Researcher: A glutamate stands out at this site, reaching from a target helix to hydrogen-bond with the start of the binder's first helix. The target is an AraC family transcriptional regulator from Erysipelotrichales: MRERIVVRKHERINYSKNTFYTLLHTHHDKDNYIDYHCHNSIEITYVVKGLKVQCMEDEKIIAPTGTLLLVNSGVIHDIDVKNGLEGIVLLIDRDYIDSICPKCKDHGFSLKTNLDASKEIIDYLFKLVTAHEKNNLLDAHIIVLKIIKILAEKLIVDGFYIKEKHDDESYELVISIIKYINQHYQQKITLDKLALITNYNKSYLSNIFKKKTGITIFEYLRNVRLEHCLSDLKYKNNTIVEIALNNGFANIQIFNRIFKEIYKITPKQYRKKQYIKINED

The starting design is a 69-residue minibinder: MIIFEFVIYGAESFSEAQLVANMLLQEVRKNADKSDEERERAYRKALRRLRKFFEAFGIRVRMIKREER

Computed backbone of the complex, before any changes:
Amino acid sequence: MRERIVVRKHERINYSKNTFYTLLHTHHDKDNYIDYHCHNSIEITYVVKGLKVQCMEDEKIIAPTGTLLLVNSGVIHDIDVKNGLEGIVLLIDRDYIDSICPKCKDHGFSLKTNLDASKEIIDYLFKLVTAHEKNNLLDAHIIVLKIIKILAEKLIVDGFYIKEKHDDESYELVISIIKYINQHYQQKITLDKLALITNYNKSYLSNIFKKKTGITIFEYLRNVRLEHCLSDLKYKNNTIVEIALNNGFANIQIFNRIFKEIYKITPKQYRKKQYIKINED
Amino acid sequence: MIIFEFVIYGAESFSEAQLVANMLLQEVRKNADKSDEERERAYRKALRRLRKFFEAFGIRVRMIKREER
């Protein structure tokens, strides 16, 4: 295969579920390059000191000290950070913005539409850093809402949003099936049950899920169950049988066969290797 | 010749990340015989189409454009 697909499990600290934004005050001690990527958040960056170079689509932006940048949700961009960069990065959940300000839905934002708004946002970014340093989370949330207000009232543009439209309904259906599986994998899940919950017919669910994801609903369910079994084998003292049943496998014979087929060793052998790793530290 | 590398991160589980990998693999296979420019265009369109899916699971995808000598 010519192209490459890489999964990274590197962890970002999981931020609180009850926040709609992330604030980073960054200091860089070396050059760093982050290849083209996209995300669902609105990203606002202020270069406090130094140099950041960013390509969005086909546009190259050279951002020295004092530059404010905005990246809309879903825009593909790269980041080239030079040694000595100090930056303030604010990521705001796009779904949250749309929920509290419906007029923003299906629109992008641009700093070019109001240059005075950039000055206001910079002032708020510094106040936001101060509020976080003082652990004043109420003030921090209010400041982010004021930034959202500036986005919504002064910076909306047509033509800067990602066109999405065509088959959003079918992806929403696939997402709901995945979320249901993620929450209920321990229980028996049938196509009849999924059809009842989603209000779609069984054949359509099966076909659309495979069409959009490349695997069947039950292949995904099996993968979720195995992932949880791997974690339990590593961290819990339960028997192999208990782990298989607790994670939703119908019986131990099926679990053992599938586990060995995929991982090339038995569940008992896998657990033993995890114990040896811990003792070798 | 240009090679495209997709980097998937931010997923809470490996199963979700594998699912996104499978979705991207479908796009790669569908466009395997196309020119570099056609493949890039198709992949950018696919990433836009999948935006709400990425949002739903907190997933981020980078597409790296590399020249092969």

Modeller: All structures and binding changes here are computed predictions, not laboratory measurements. Each trial is compared with the parent, the best design so far.

Researcher: Weaker or stronger: the binder with F53M and V61I?

Modeller: Weaker, as predicted. Binder F53, in helix 2, rests against target I175 and I178, while V61, in strand 2, pairs its backbone with target C38. Losing the ring may loosen that hydrophobic packing, but the variant cannot be placed reliably, and neither substitution is isolated.

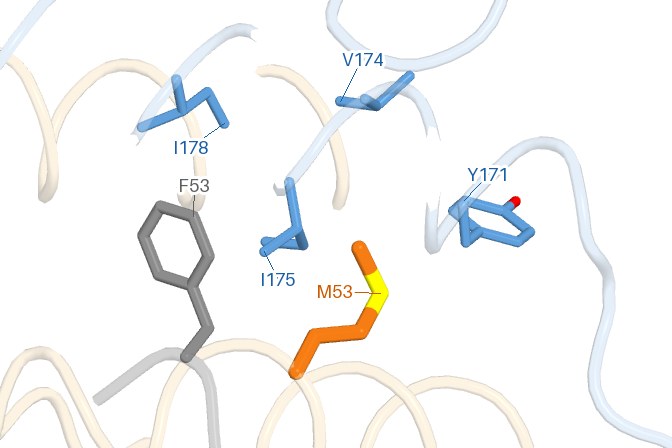
F53M, with the old side chain gray, the new one orange, and target Y171, V174, I175 and I178 blue. Each close-up shows one of several predicted models, with close polar atoms joined by dashes; a bond that most other predictions lack is treated as absent in the text.

Researcher: If the binder carried L25A and E55F, would binding get stronger?

Modeller: No, predicted binding stays about the same, so the parent stays. In helix 1, the shorter A25 keeps target M1 but no longer reaches I5. In helix 2, F55 keeps target N40 and trades a hydrogen bond to S73 for contact with G74.

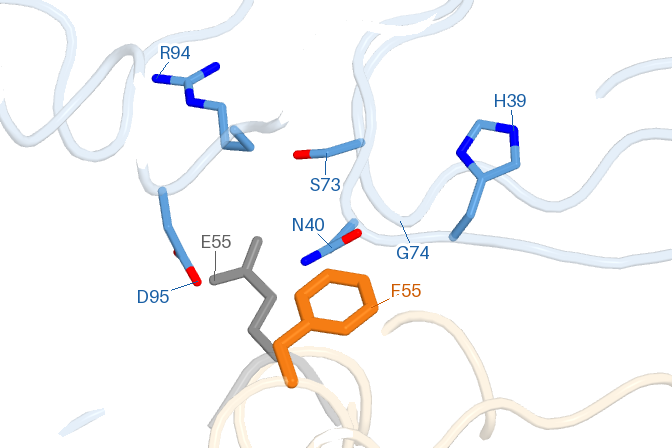
E55F beside target N40, S73 and G74.

Researcher: Is F14L tolerated without loss of affinity?

Modeller: Yes, with modelled affinity about unchanged, though it is not adopted. This helix 1 residue loses contact with target V7 but keeps its backbone hydrogen bond to target E227, which needs no aromatic ring.

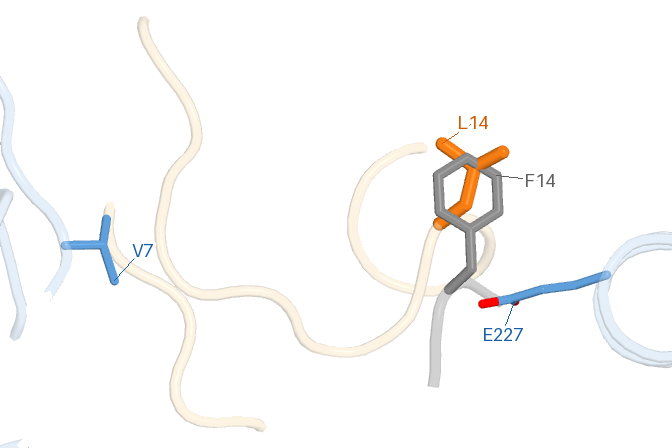
F14L with target V7 and E227.

Researcher: How does V7W with R51N compare with the parent?

Modeller: It probably underperforms. Binder V7, in strand 1, lies against target R8, and R51, in helix 2, against target G74 and I162. Tryptophan may crowd the strand, or asparagine may fall short, but no dependable pose emerges to settle it.

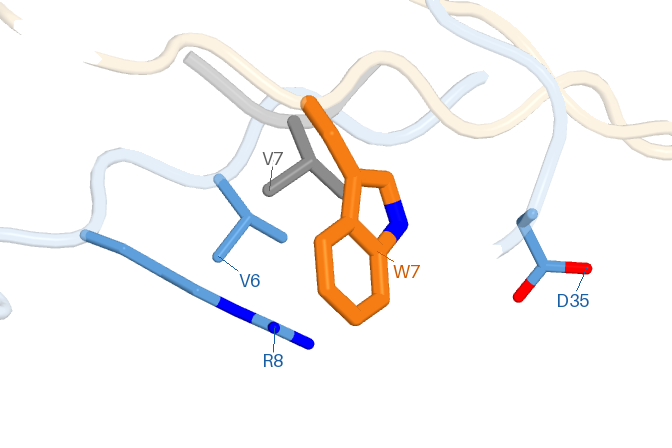
V7W in an overlay with target V6, R8 and D35.

Researcher: Can I make S15A and E55D without losing binding?

Modeller: Yes, predicted binding holds steady, and the parent stays. In helix 1, A15 gives up serine's side-chain hydrogen bonds to target N223, V224 and E227, but nestles against Y220, N223 and V224. The shorter binder D55 loses target S73 and only grazes N40.

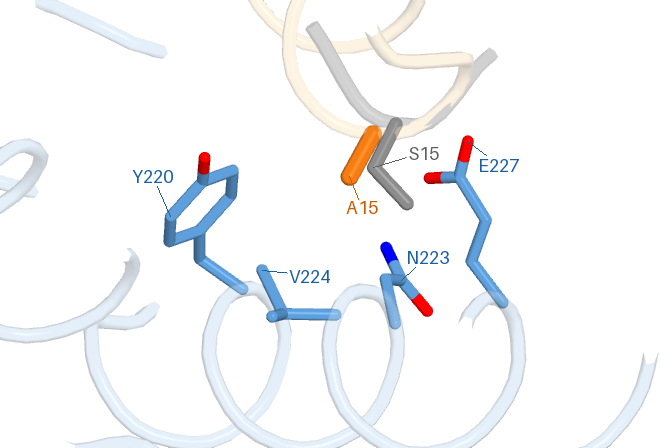
S15A among target Y220, N223, V224 and E227.

Researcher: Does the binder with S15A alone hold more tightly or more loosely?

Modeller: Neither; it is predicted to bind about as well, and does not replace the parent. Alanine makes the same contacts and retains the backbone bond to target E227, suggesting that the hydroxyl adds little net benefit.

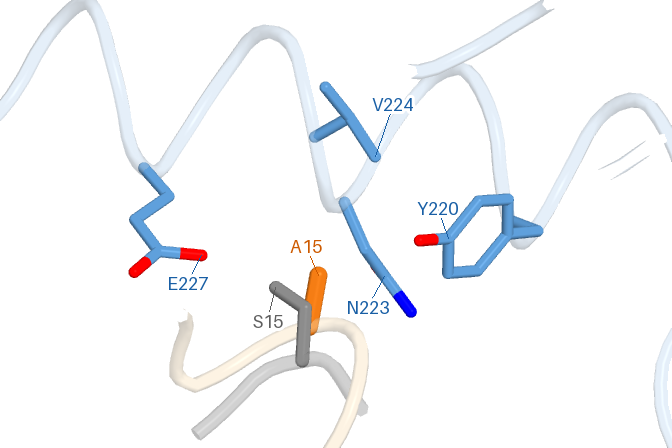
S15A beside target Y220, N223, V224 and E227.

Researcher: Weaker or stronger with I3E and N22S?

Modeller: Stronger, by prediction, and this becomes the parent. In helix 1, binder N22 only brushes target T213 and I215, whereas S22 hydrogen-bonds to the T213 backbone. In strand 1, binder E3 loses isoleucine's packing against target R2. The compact serine may suit this close approach, though the gain belongs to the pair.

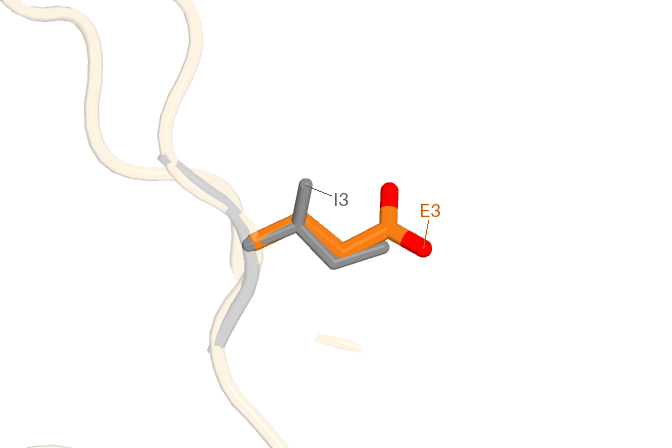
I3E in an overlay, with no target residue near enough to draw.

Researcher: Would L50E strengthen binding?

Modeller: No, it is expected to weaken it. Binder L50, in helix 2, leans on target Y171; glutamate instead forms a salt bridge with target K212. Hydrogen bonds from binder R49 to target Y171 and binder Q26 to target G214 also disappear. The charge pair apparently cannot repay the disruption around the tyrosine.

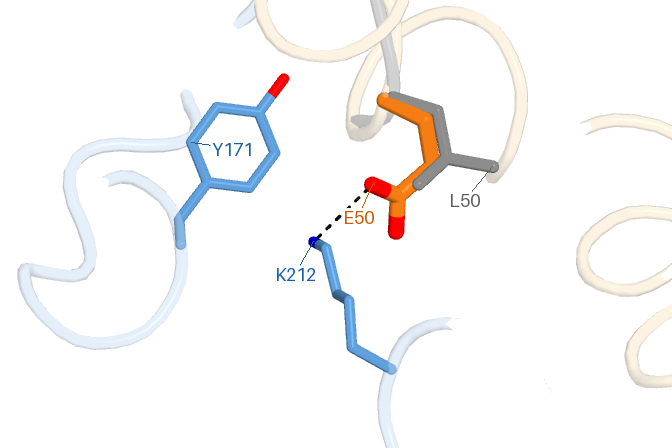
L50E in an overlay with target Y171 and K212.

Researcher: Is M23H tolerated?

Modeller: No, predicted affinity falls sharply. Binder M23, in helix 1, packs against target T213 and shares a backbone hydrogen bond with it. A rigid, polar ring may fit poorly where flexible methionine lies, but the variant's placement is too uncertain to confirm that.

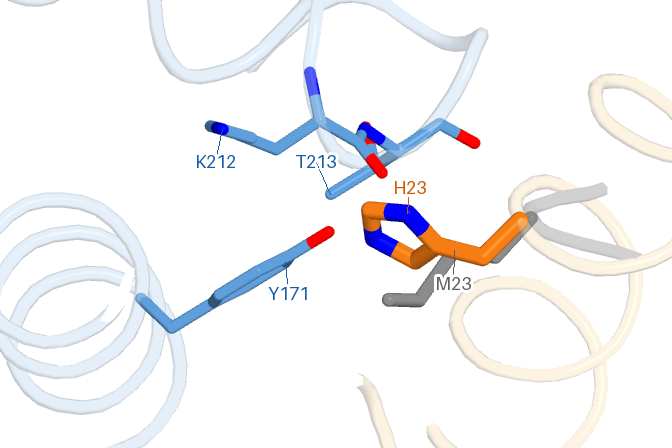
M23H in an overlay with target Y171, K212 and T213.

Researcher: Evaluate Q26H with R48W against the parent.

Modeller: It probably underperforms by a wide margin. Binder Q26, in helix 1, hydrogen-bonds to the backbone of target K211 and G214, while histidine scarcely reaches K211. In helix 2, binder position 48 makes only glancing contacts either way. The lost glutamine bonds are a plausible cause, although tryptophan may contribute.

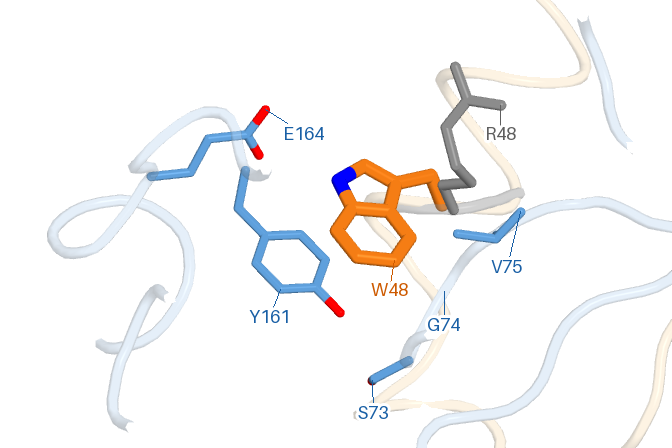
R48W in an overlay with target G74, V75, Y161 and E164.

Researcher: Do I8M and F14L together make binding tighter or looser?

Modeller: Tighter, as modelled, and both carry forward. Binder I8 has no persistent target contact in this parent. M8 pairs its backbone with target V6 and R8 and touches V7, as I8 does in the starting design. Binder L14 adds packing against target E227. Reseating strand 1 may explain the gain, but F14L's neutral result comes from a different parent, so methionine cannot take sole credit.

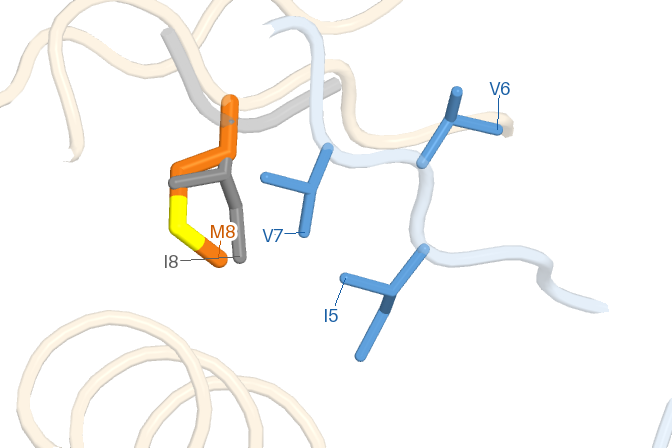
I8M in an overlay with target I5, V6 and V7.

Researcher: Can I order S15A on this parent without worrying about binding?

Modeller: Yes, binding is predicted to improve, and the substitution is kept. Alanine again sheds the hydroxyl's bonds while staying against target Y220, N223 and V224, and binder E3 now meets target R2. The local contacts resemble those in the neutral S15A trials, so they do not explain the difference; the benefit seems to depend on the surrounding sequence.

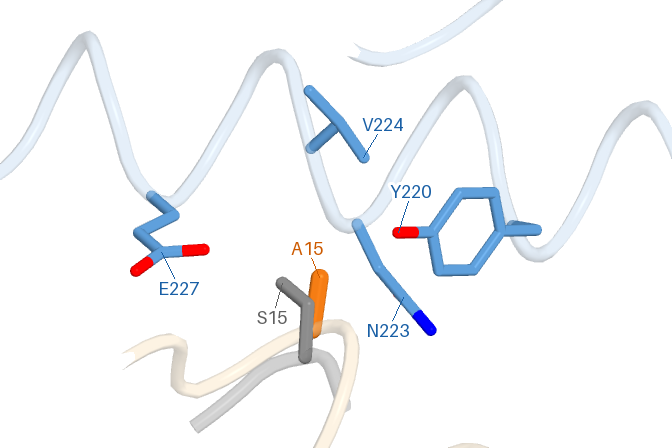
S15A with target Y220, N223, V224 and E227.

Researcher: Weaker or stronger with S13N and R39W?

Modeller: Far weaker, in the prediction. Binder loop residue S13 hydrogen-bonds to target E227, which asparagine merely touches. In helix 2, R39W removes a like-charge approach to target R2, against which tryptophan packs, but sacrifices the salt bridge to target E3. Other packing on target M1, R2 and E3 also goes. Either polar loss could matter.

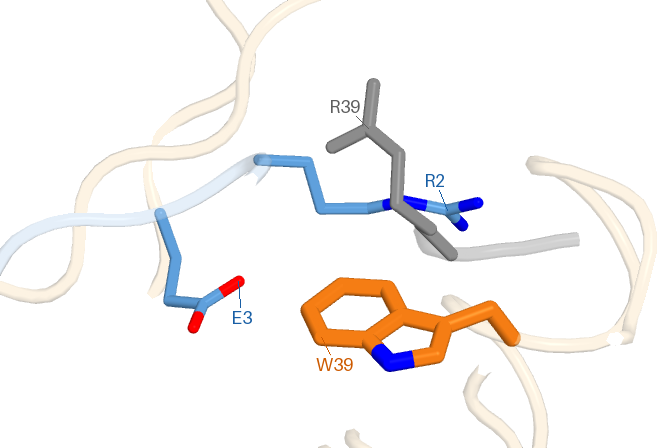
R39W beside target R2 and E3.

Researcher: If the binder carried L19F and S22N, would binding get stronger?

Modeller: No, computed binding weakens greatly. In helix 1, F19 keeps target I178 and Y220 but loses T213, and binder N22 forfeits serine's bond to that threonine's backbone. Both larger side chains may hinder a close fit, though their effects are not separated.

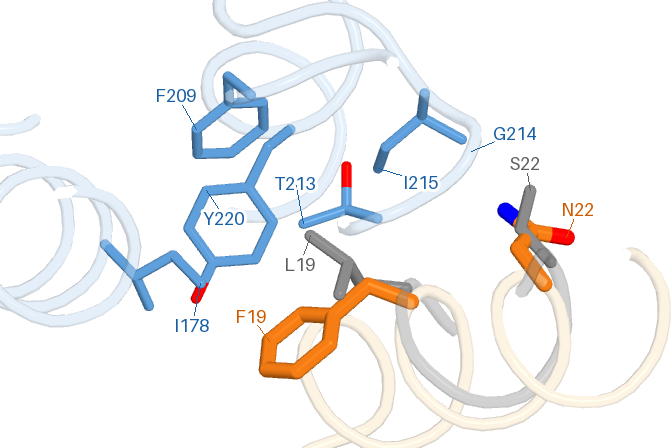
L19F and S22N among target I178, T213, I215 and Y220.

Researcher: Which design is best overall?

Modeller: The one carrying I3E, I8M, F14L, S15A and N22S, with a confidently modelled interface and far better predicted binding than the start: MIEFEFVMYGAESLAEAQLVASMLLQEVRKNADKSDEERERAYRKALRRLRKFFEAFGIRVRMIKREER

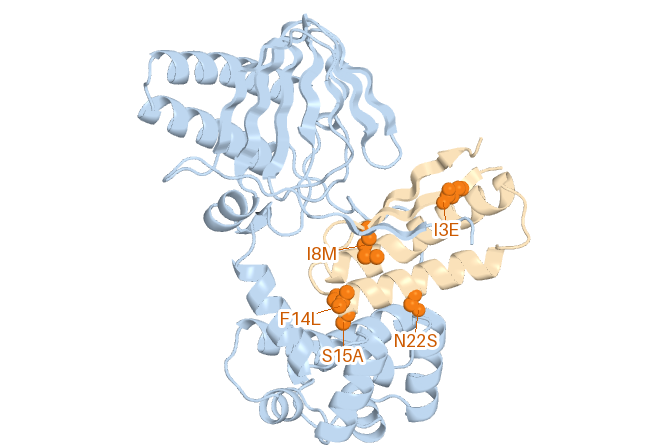
The final complex, with the target pale blue, the binder pale orange and side chains that differ from the start as orange spheres.

Researcher: What does this target want from a binder?

Modeller: The predictions favor a strand whose backbone, at binder positions 4, 6 and 8, pairs with target R4, V6 and R8. Around helix 1, they favor small residues at close approaches: binder S13 by target E227, A15 against target Y220 and V224, and S22 by target T213. Binder L19 and M23 supply aliphatic packing, and Q26 offers a long amide to the target backbone. In helix 2, hydrophobic binder L50, F53 and F57 cover target Y171, I175 and I178, while binder R39 pairs with target E3.

The clearest things to avoid are glutamate at binder position 50 and histidine at 23. Paired substitutions also caution, less directly, against bulky rings at 7, 19 and 39, removing the ring at 53, and giving up the hydrogen bonds at 13, 22 and 26.